Scientist: The target is a CarD family transcriptional regulator from Eubacteriales, possibly a single domain of it: MYTVGEKVAHPMHGAGVIEQILPREEGGKERLFYLLRLCVGSMTLLLPCDSCGAVGLRPTVSREEAQNLLDSLEEIPVCQEGNWNQRYKDNMQRIRSGDLEQVAVVIRSLRRRDGQKNLSTGERKMLSSAKKILVSELSLVLEQDYGQIEHIVEKTLV

The starting binder is a nanobody, numbered sequentially rather than by an antibody scheme: QVQLVESGGGLVQAGGSLRLSCAASRRTSDIYAMAWFRQAPGKEREFVAKIQWLIGRTTYGDSVKGRFTISRDKGKNTVYLQMDSLKPEDTAVYYCAAQMSFSDSLDEDDFDYWGQGTQVTVSS

This is the structural model for those sequences.
């Protein structure tokens, strides 16, 4: 169970902070919810505490891990093996893995491919989502400007 | 092709400490993670600790949490296992392993390269 002030990562919306834990009555039963404030867009999400595992909510990487990843972006491998369907499935699995290094692999691999051929609509959405996840988490954990992290990622993960 | 060479094993009294090293024979830029496994006589090989090479994220087996520390030195292509508060139950051959591709599993089958092992014996 997360605590107020804890930094977490949502698999689709990126990194945020547990702002409150709120009781709500649903169908005559009291249920606890996290109020999650996202880095991107200053949006809030209301997530049932008992549903976070199914959603794929996780703690962020540590500050040291975030810095190591940022410092090692040039070493991120490119993975383009297989046909389009295989590559798409593999990249979805990497994003769902909860491993931020694997999210970086997706970004580099898709950008390398985009430089060779146009990405499909699905691949462009995947790339956009993966960038949001990586940049928001690094920005939140390292307490650095989102735009500055985004610039480094765009420049390095090609 | 990666060759792994363990060192630092030996005999130590219970409560003591020992540090294992595992050097990789070439550049480790292709390695996703390095790990230590151990095998006591008559038992199956057991996961001990794993470190993700680029970001330094660590994972520990339940029996060693709080007592063992895995670390790495990327410049030396070396992973370490600091073993403190050793118990006779820690007696085993310790193996270094390298995982080349991402996997959530801690199964030994997900590790592509293995060292020959180094004996650790903890006497009471």
């Amino acid at each position: 169970m997360y605590t107020v002030g804890e930094k977490v990562a949502h698999p689709m919306h990126g990194a945020g902070v547990i702002e409150q834990i709120l009781p709500r009555e649903e169908g005559g039963k009291e249920r606890l919810f996290y109020l999650l404030r996202l880095c991107v867009g200053s949006m809030t999400l209301l997530l049932p505490c008992d549903s976070c595992g199914a959603v794929g909510l996780r703690p962020t990487v540590s500050r040291e891990e975030a810095q190591n990843l940022l410092d090692s972006l040039e070493e991120i491998p490119v993975c383009q093996e297989g046909n389009w369907n295989q590559r798409y499935k593999d990249n979805m699995q990497r994003i769902r893995s909860g491993d931020l290094e694997q999210v970086a692999v997706v970004i580099r691999s898709l950008r390398r491919r985009d430089g060779q051929k146009n990405l499909s609509t699905g691949e462009r959405k995947m790339l956009s989502s993966a960038k949001k996840i990586l940049v928001s988490e690094l920005s939140l954990v390292l307490e650095q400007d989102y735009g500055q992290i985004e610039h480094i990622v765009e420049k390095t993960l090609v | 092709q990666v060759q792994l060479v363990e060192s630092g094993g030996g005999l130590v009294q219970a409560g003591g400490s020992l540090r294992l090293s595992c050097a990789a024979s070439r550049r480790t830029s292709d390695i996703y993670a390095m790990a230590w496994f151990r095998q006591a006589p008559g038992k199956e090989r057991e996961f001990v600790a794993k470190i993700q090479w680029l970001i330094g994220r660590t994972t520990y087996g339940d029996s060693v949490k709080g007592r063992f520390t895995i670390s790495r030195d990327k410049g030396k292509n070396t992973v370490y296992l600091q073993m403190d508060s050793l118990k006779p139950e820690d007696t085993a051959v310790y193996y270094c392993a390298a995982q080349m591709s991402f996997s959530d599993s801690l199964d030994e089958d997900d590790f592509d390269y293995w060292g020959q092992g180094t004996q650790v014996t903890v006497s009471s």

How does it sit?

Colleague: Every structure here is modeled, so each effect on binding is a prediction, not a measurement. The binder's CDR2 lies against the target's helical residues E65, N68, L69, E75 and E101, and also reaches loop residue D99. Binder Y32 in CDR1 meets target D99 and E101, while F102 in CDR3 rests on target S97, D99 and Q102. Framework K74 hydrogen-bonds to target S72 and forms a salt bridge with E75.

Scientist: Take the binder mutations I55V, R57H and F102M. I55 touches target E65 and L69, with a backbone hydrogen bond to N68. R57 salt-bridges E65, and F102 covers the S97 patch.

Colleague: The mutant ranks about the same, so the baseline stays. V55 preserves isoleucine's contacts, H57 hydrogen-bonds to target E65, and M102 shifts to target P77, E101, Q102 and V105. These contacts may roughly replace the old ones.

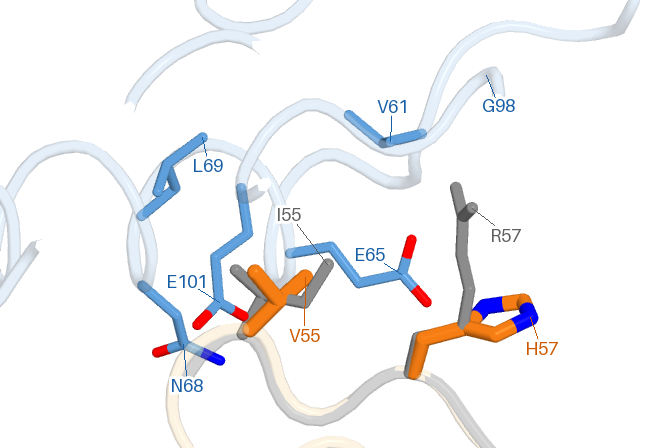
I55V and R57H near target E65, N68 and L69, with old side chains gray, new ones orange and target residues blue. Throughout, dashed lines are the polar contacts of just the one model drawn; the text follows the consensus of the predictions, so the two can differ.

Scientist: What about Q52N, R57H and F102L? Q52 hydrogen-bonds to target D99 and E101, R57 pairs with E65, and F102 lies on the S97 patch.

Colleague: Computed binding goes down sharply, and no reliable pose emerges. Asparagine may be too short to reach those acids, though leucine could share the blame.

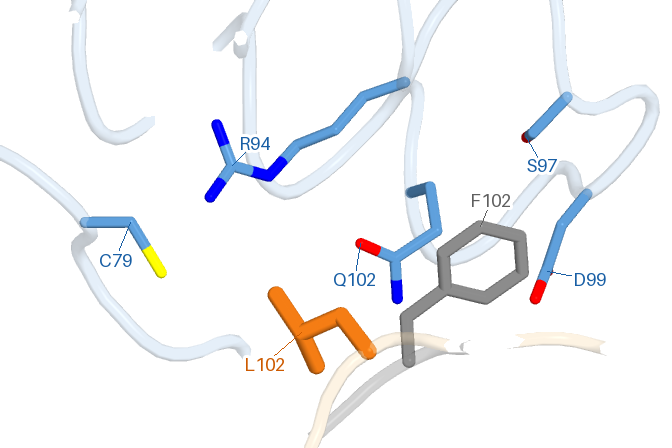
F102L, overlaid on the baseline pose, near target S97, D99 and Q102.

Scientist: And L54R, G56E and F102L? L54 rests on target E75 and E101, G56 grazes N68, and F102 meets S97, D99 and Q102.

Colleague: That ranks far worse, with its placement uncertain. Glutamate might be repelled by this acidic surface, but the mutations can't be separated.

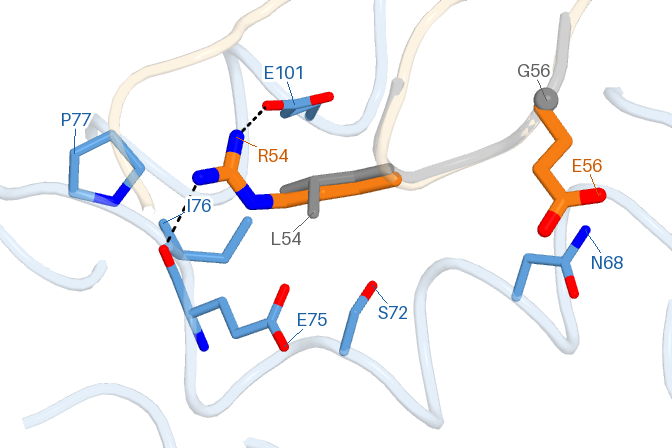
L54R and G56E near target N68, E75 and E101.

Scientist: Suppose L54I, G56I and R57Y replace the leucine on target E75 and E101, the glycine near N68 and the arginine on E65?

Colleague: The mutant is predicted to bind far worse and has no dependable pose. Replacing glycine may strain the loop, and tyrosine cannot form a salt bridge.

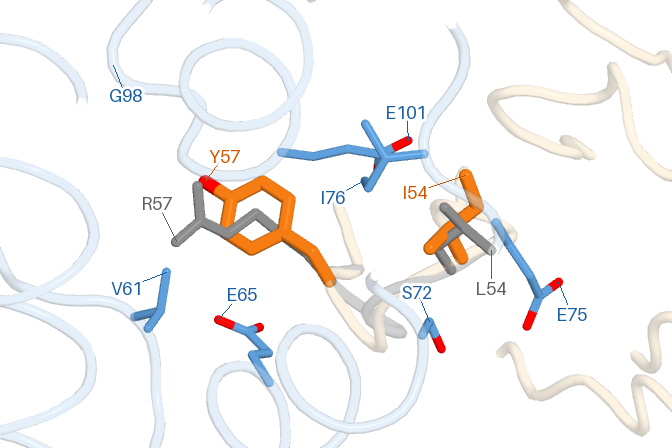
L54I and R57Y, overlaid on the baseline pose, near target E65, E75 and E101.

Scientist: How about Y32F, R57G and F102Y? Y32 hydrogen-bonds to target D99 and touches E101, R57 pairs with E65, and F102 covers the S97 patch.

Colleague: They are predicted to be harmful together. Y102 keeps phenylalanine's contacts, but F32 retains only target E101, and G57 hardly reaches E65. The lost polar interactions are a plausible cause.

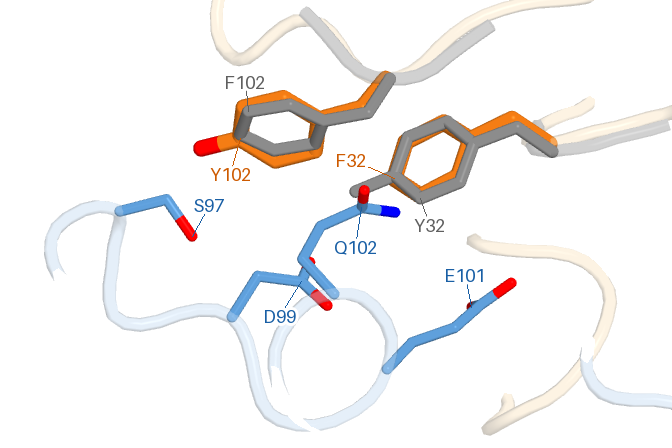
F102Y and Y32F near target S97, D99, E101 and Q102.

Scientist: What do L54H and I55F do? L54 contacts target E75 and E101, and I55 contacts E65, N68 and L69.

Colleague: Computed binding goes down steeply, leaving no trustworthy pose. Neighboring rings may be too bulky against the helices.

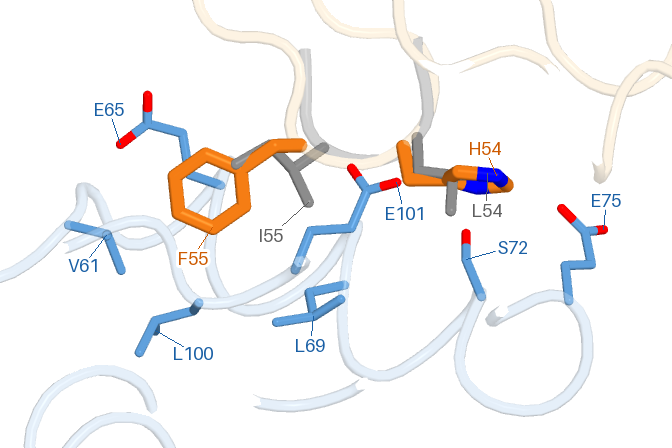
I55F and L54H near target E65, L69, E75 and E101.

Scientist: Consider L54E, R57H and D104N. L54 sits on target E75 and E101, R57 salt-bridges E65, and D104 brushes S97.

Colleague: This mutant ranks far worse and can't be placed reliably. It puts a negative charge beside target glutamates while removing a positive one, so repulsion seems likely.

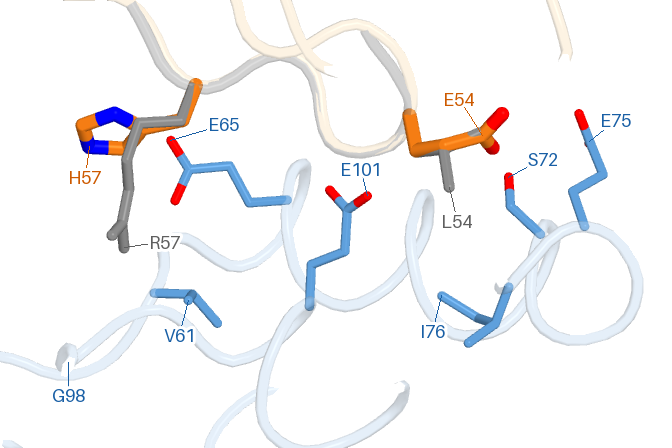
L54E and R57H, overlaid on the baseline pose, near target E65, E75 and E101.

Scientist: And L54R with F102W, changing the leucine on target E75 and E101 and the ring on S97, D99 and Q102?

Colleague: It is predicted to bind better and becomes the baseline. R54 lies along target S72, E75 and E101, hydrogen-bonding to E75's backbone and salt-bridging E101. W102 spreads over target Q93, R94, S97 and Q102. Binder R57 gains a hydrogen bond to target G98's backbone, while K74 loses its bond to S72. Matching charges and a broader ring could both help. R54's earlier poor showing thus probably reflects its companion mutations.

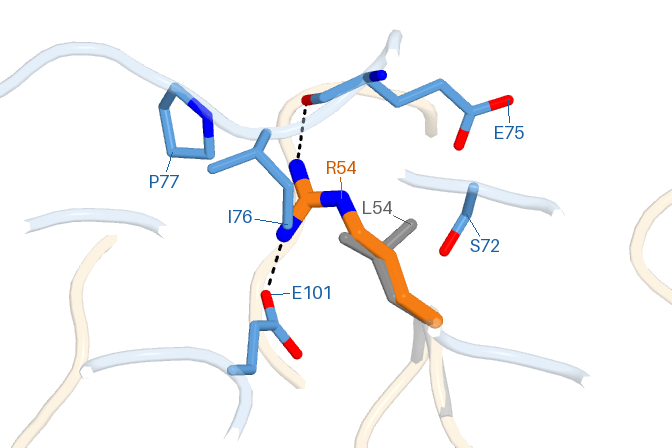
L54R near target S72, E75 and E101.

Scientist: From there, what about S29Y, R57K and D104K? S29 grazes target E75, R57 bonds to E65 and G98, and D104 skims Q93.

Colleague: The set is predicted to be harmless but no help, so the baseline holds. Y29 settles against target E75, K57 touches E65 without arginine's bonds, and K104 only skims Q93. Gains and losses may cancel.

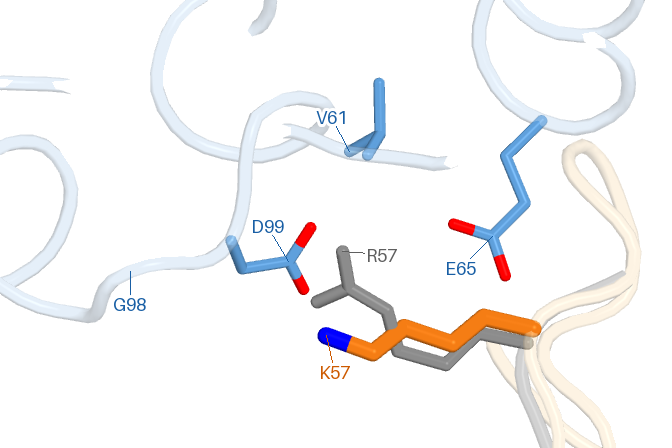
R57K near target E65, G98 and D99.

Scientist: How about R54T and I55Y? R54 engages target S72, E75 and E101, while I55 touches L69 and bonds to N68 through its backbone.

Colleague: The pair ranks far worse, with no convincing pose. Threonine probably fills too little space, and tyrosine may crowd the helix.

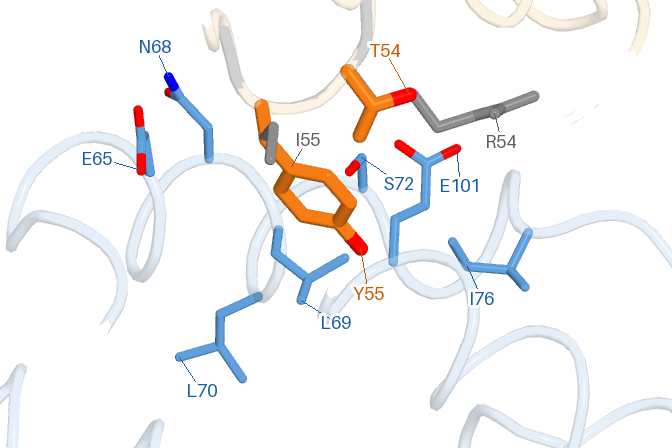
I55Y and R54T, overlaid on the baseline pose, near target L69, S72 and E101.

Scientist: Then D30Y, Q52R and R54I? D30 has no lasting contact, Q52 hydrogen-bonds to target D99 and E101, and R54 lies along S72, E75 and E101.

Colleague: Computed binding goes up, making this the baseline. Y30 rests on target P77 and E101 and hydrogen-bonds to the latter. R52 salt-bridges D99 and E101, and I54 fits against L69, S72 and E101. Binder K74 regains its bond to target S72, although I55 loses L69, R57 loses G98 and W102 loses R94. Position 52 may be a better home for the positive charge, freeing 54 for hydrophobic packing, but no mutation is isolated.

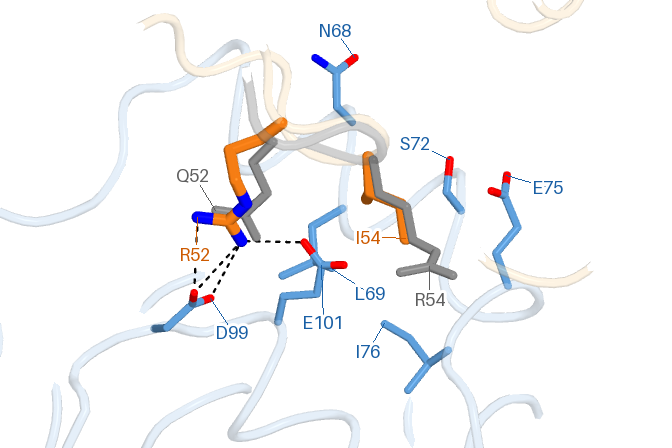
R54I and Q52R near target L69, S72, D99 and E101.

Scientist: What of Y32F, W102Y and D104T? Y32 contacts target D99 and E101, W102 covers Q93, S97 and Q102, and D104 has no stable partner.

Colleague: They are predicted to be helpful and are carried forward. F32 keeps target E101 but drops the D99 hydrogen bond, Y102 lies on S97, D99 and Q102, and T104 stays clear. The contacts don't explain the gain. F32 and Y102 also appeared alongside R57G, so glycine may have caused that decline, though the background differs.

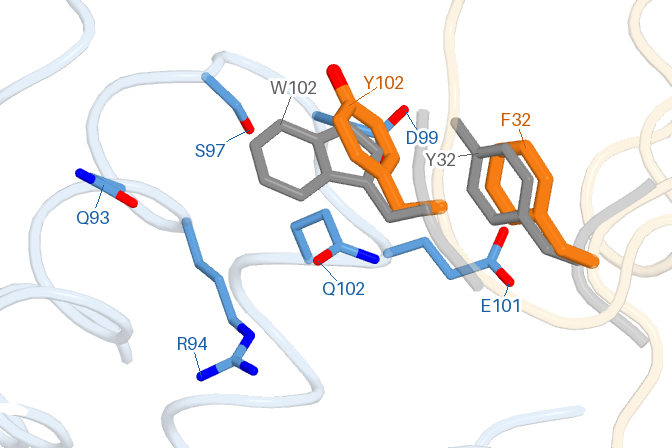
W102Y and Y32F near target S97, D99, E101 and Q102.

Scientist: And W53Q with I55G? W53 grazes target E75, and I55 rests on E65 with its backbone bonded to N68.

Colleague: The mutant is predicted to bind much worse, and its pose is unresolved. Glycine removes a packing side chain, and tryptophan may have been supporting the loop.

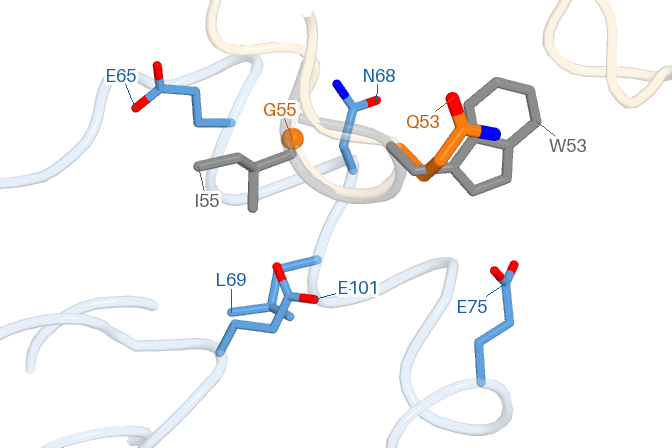
I55G and W53Q, overlaid on the baseline pose, near target E65, N68 and E75.

Scientist: Take Y30D, R52N and I54L. Y30 contacts target P77 and E101, R52 pairs with D99 and E101, and I54 touches L69, S72, E75 and E101.

Colleague: That ranks far worse. D30 and N52 make no lasting contact, and L54 keeps only target E75 and E101. Binder I55 trades E65 for L69, while R57 and Y102 gain bonds to target D99. These apparently can't replace what positions 30 and 52 supplied.

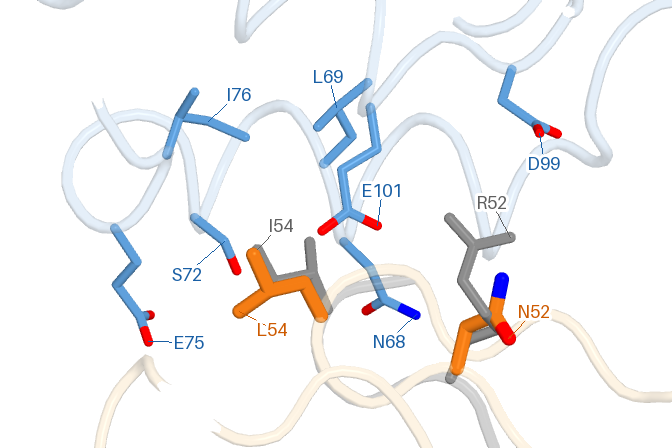
I54L and R52N near target L69, E75, D99 and E101.

Scientist: What about I54V and I55T? I54 spans target L69, S72, E75 and E101, and I55 meets E65 and N68.

Colleague: Computed binding goes down. V54 loses target S72 and E75, while T55 keeps isoleucine's contacts. The smaller side chains probably bury less hydrophobic surface.

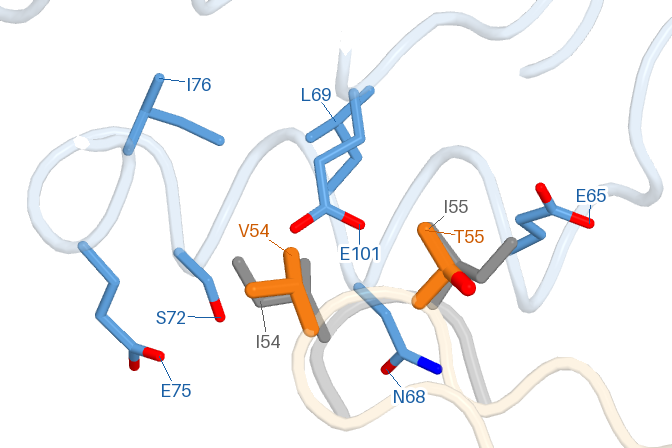
I54V and I55T near target E65, L69, S72 and E75.

Scientist: And S29L with I54L, changing the serine that brushes target E75 and the isoleucine on L69, S72, E75 and E101?

Colleague: Computed binding is essentially unchanged, and the baseline stays. L29 finds no stable partner. L54 keeps target S72, E75 and E101, while binder I55 picks up L69. Leucine seems tolerated, which points to Y30D and R52N in the earlier drop.

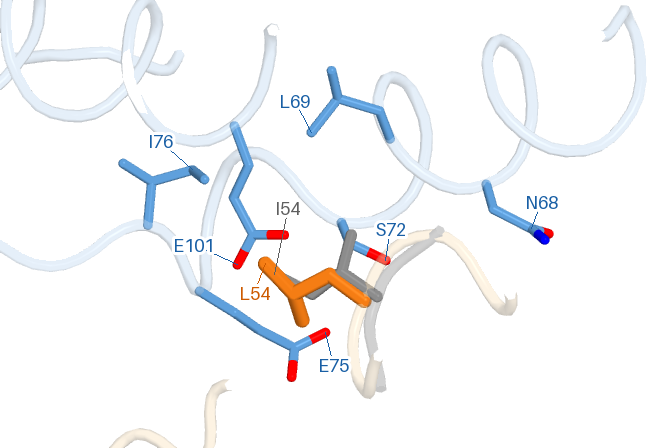
I54L near target L69, S72, E75 and E101.

Scientist: How do I55F and R57K fare? I55 contacts target E65 and N68, and R57 salt-bridges E65.

Colleague: The mutant is predicted to bind worse. F55 keeps its contacts and adds target L69 and E101, but K57 scarcely reaches E65. Since K57 was tolerated in another combination, the ring may fit poorly despite touching more.

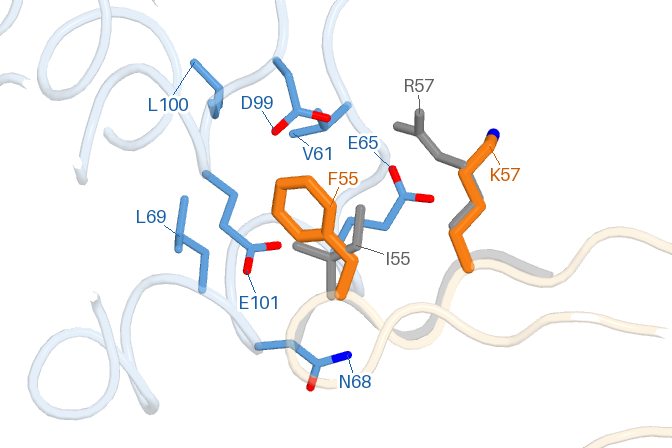
I55F and R57K near target E65, L69 and E101.

Scientist: What about Y30F and I54T? Y30 rests on target P77 and hydrogen-bonds to E101, and I54 covers L69, S72, E75 and E101.

Colleague: It ranks far worse. F30 keeps target P77 but lacks the hydroxyl for E101, and T54 touches only L69. Both lose hold of E101, which probably matters.

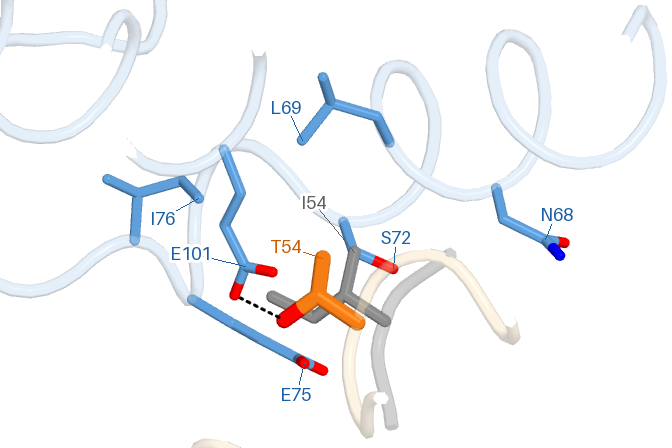
I54T near target L69, S72, E75 and E101.

Scientist: Which design comes out best?

Colleague: The one carrying D30Y, Y32F, Q52R, L54I, F102Y and D104T. It ranks far better than the start, and its interface is predicted with confidence: QVQLVESGGGLVQAGGSLRLSCAASRRTSYIFAMAWFRQAPGKEREFVAKIRWIIGRTTYGDSVKGRFTISRDKGKNTVYLQMDSLKPEDTAVYYCAAQMSYSTSLDEDDFDYWGQGTQVTVSS

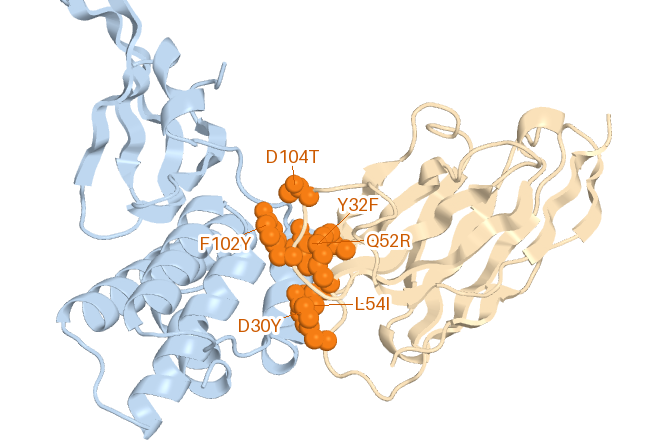
The final complex, with the target pale blue, the binder pale orange and side chains that differ from the start as orange spheres.

Scientist: So what does this target want from a binder?

Colleague: The predictions favor positive charges facing its acids: binder R52 at target D99 and E101, R57 at E65, and K74 at E75. Position 57 seems flexible, accepting histidine or lysine in some combinations. Target E101 looks central, also receiving a hydrogen bond from binder Y30 and packing from F32 and I54.

They favor isoleucine or leucine at binder 54, with arginine workable alongside Q52, and a branched hydrophobic residue at 55 against the E65 helix. An aromatic ring suits binder 102, over target S97 and Q102.

With the caveat that mutations always came in groups, the predictions argue against asparagine at 52, acidic or small residues at 54, rings, glycine or threonine at 55, replacing G56, leucine at 102, and losing the tyrosine at 30.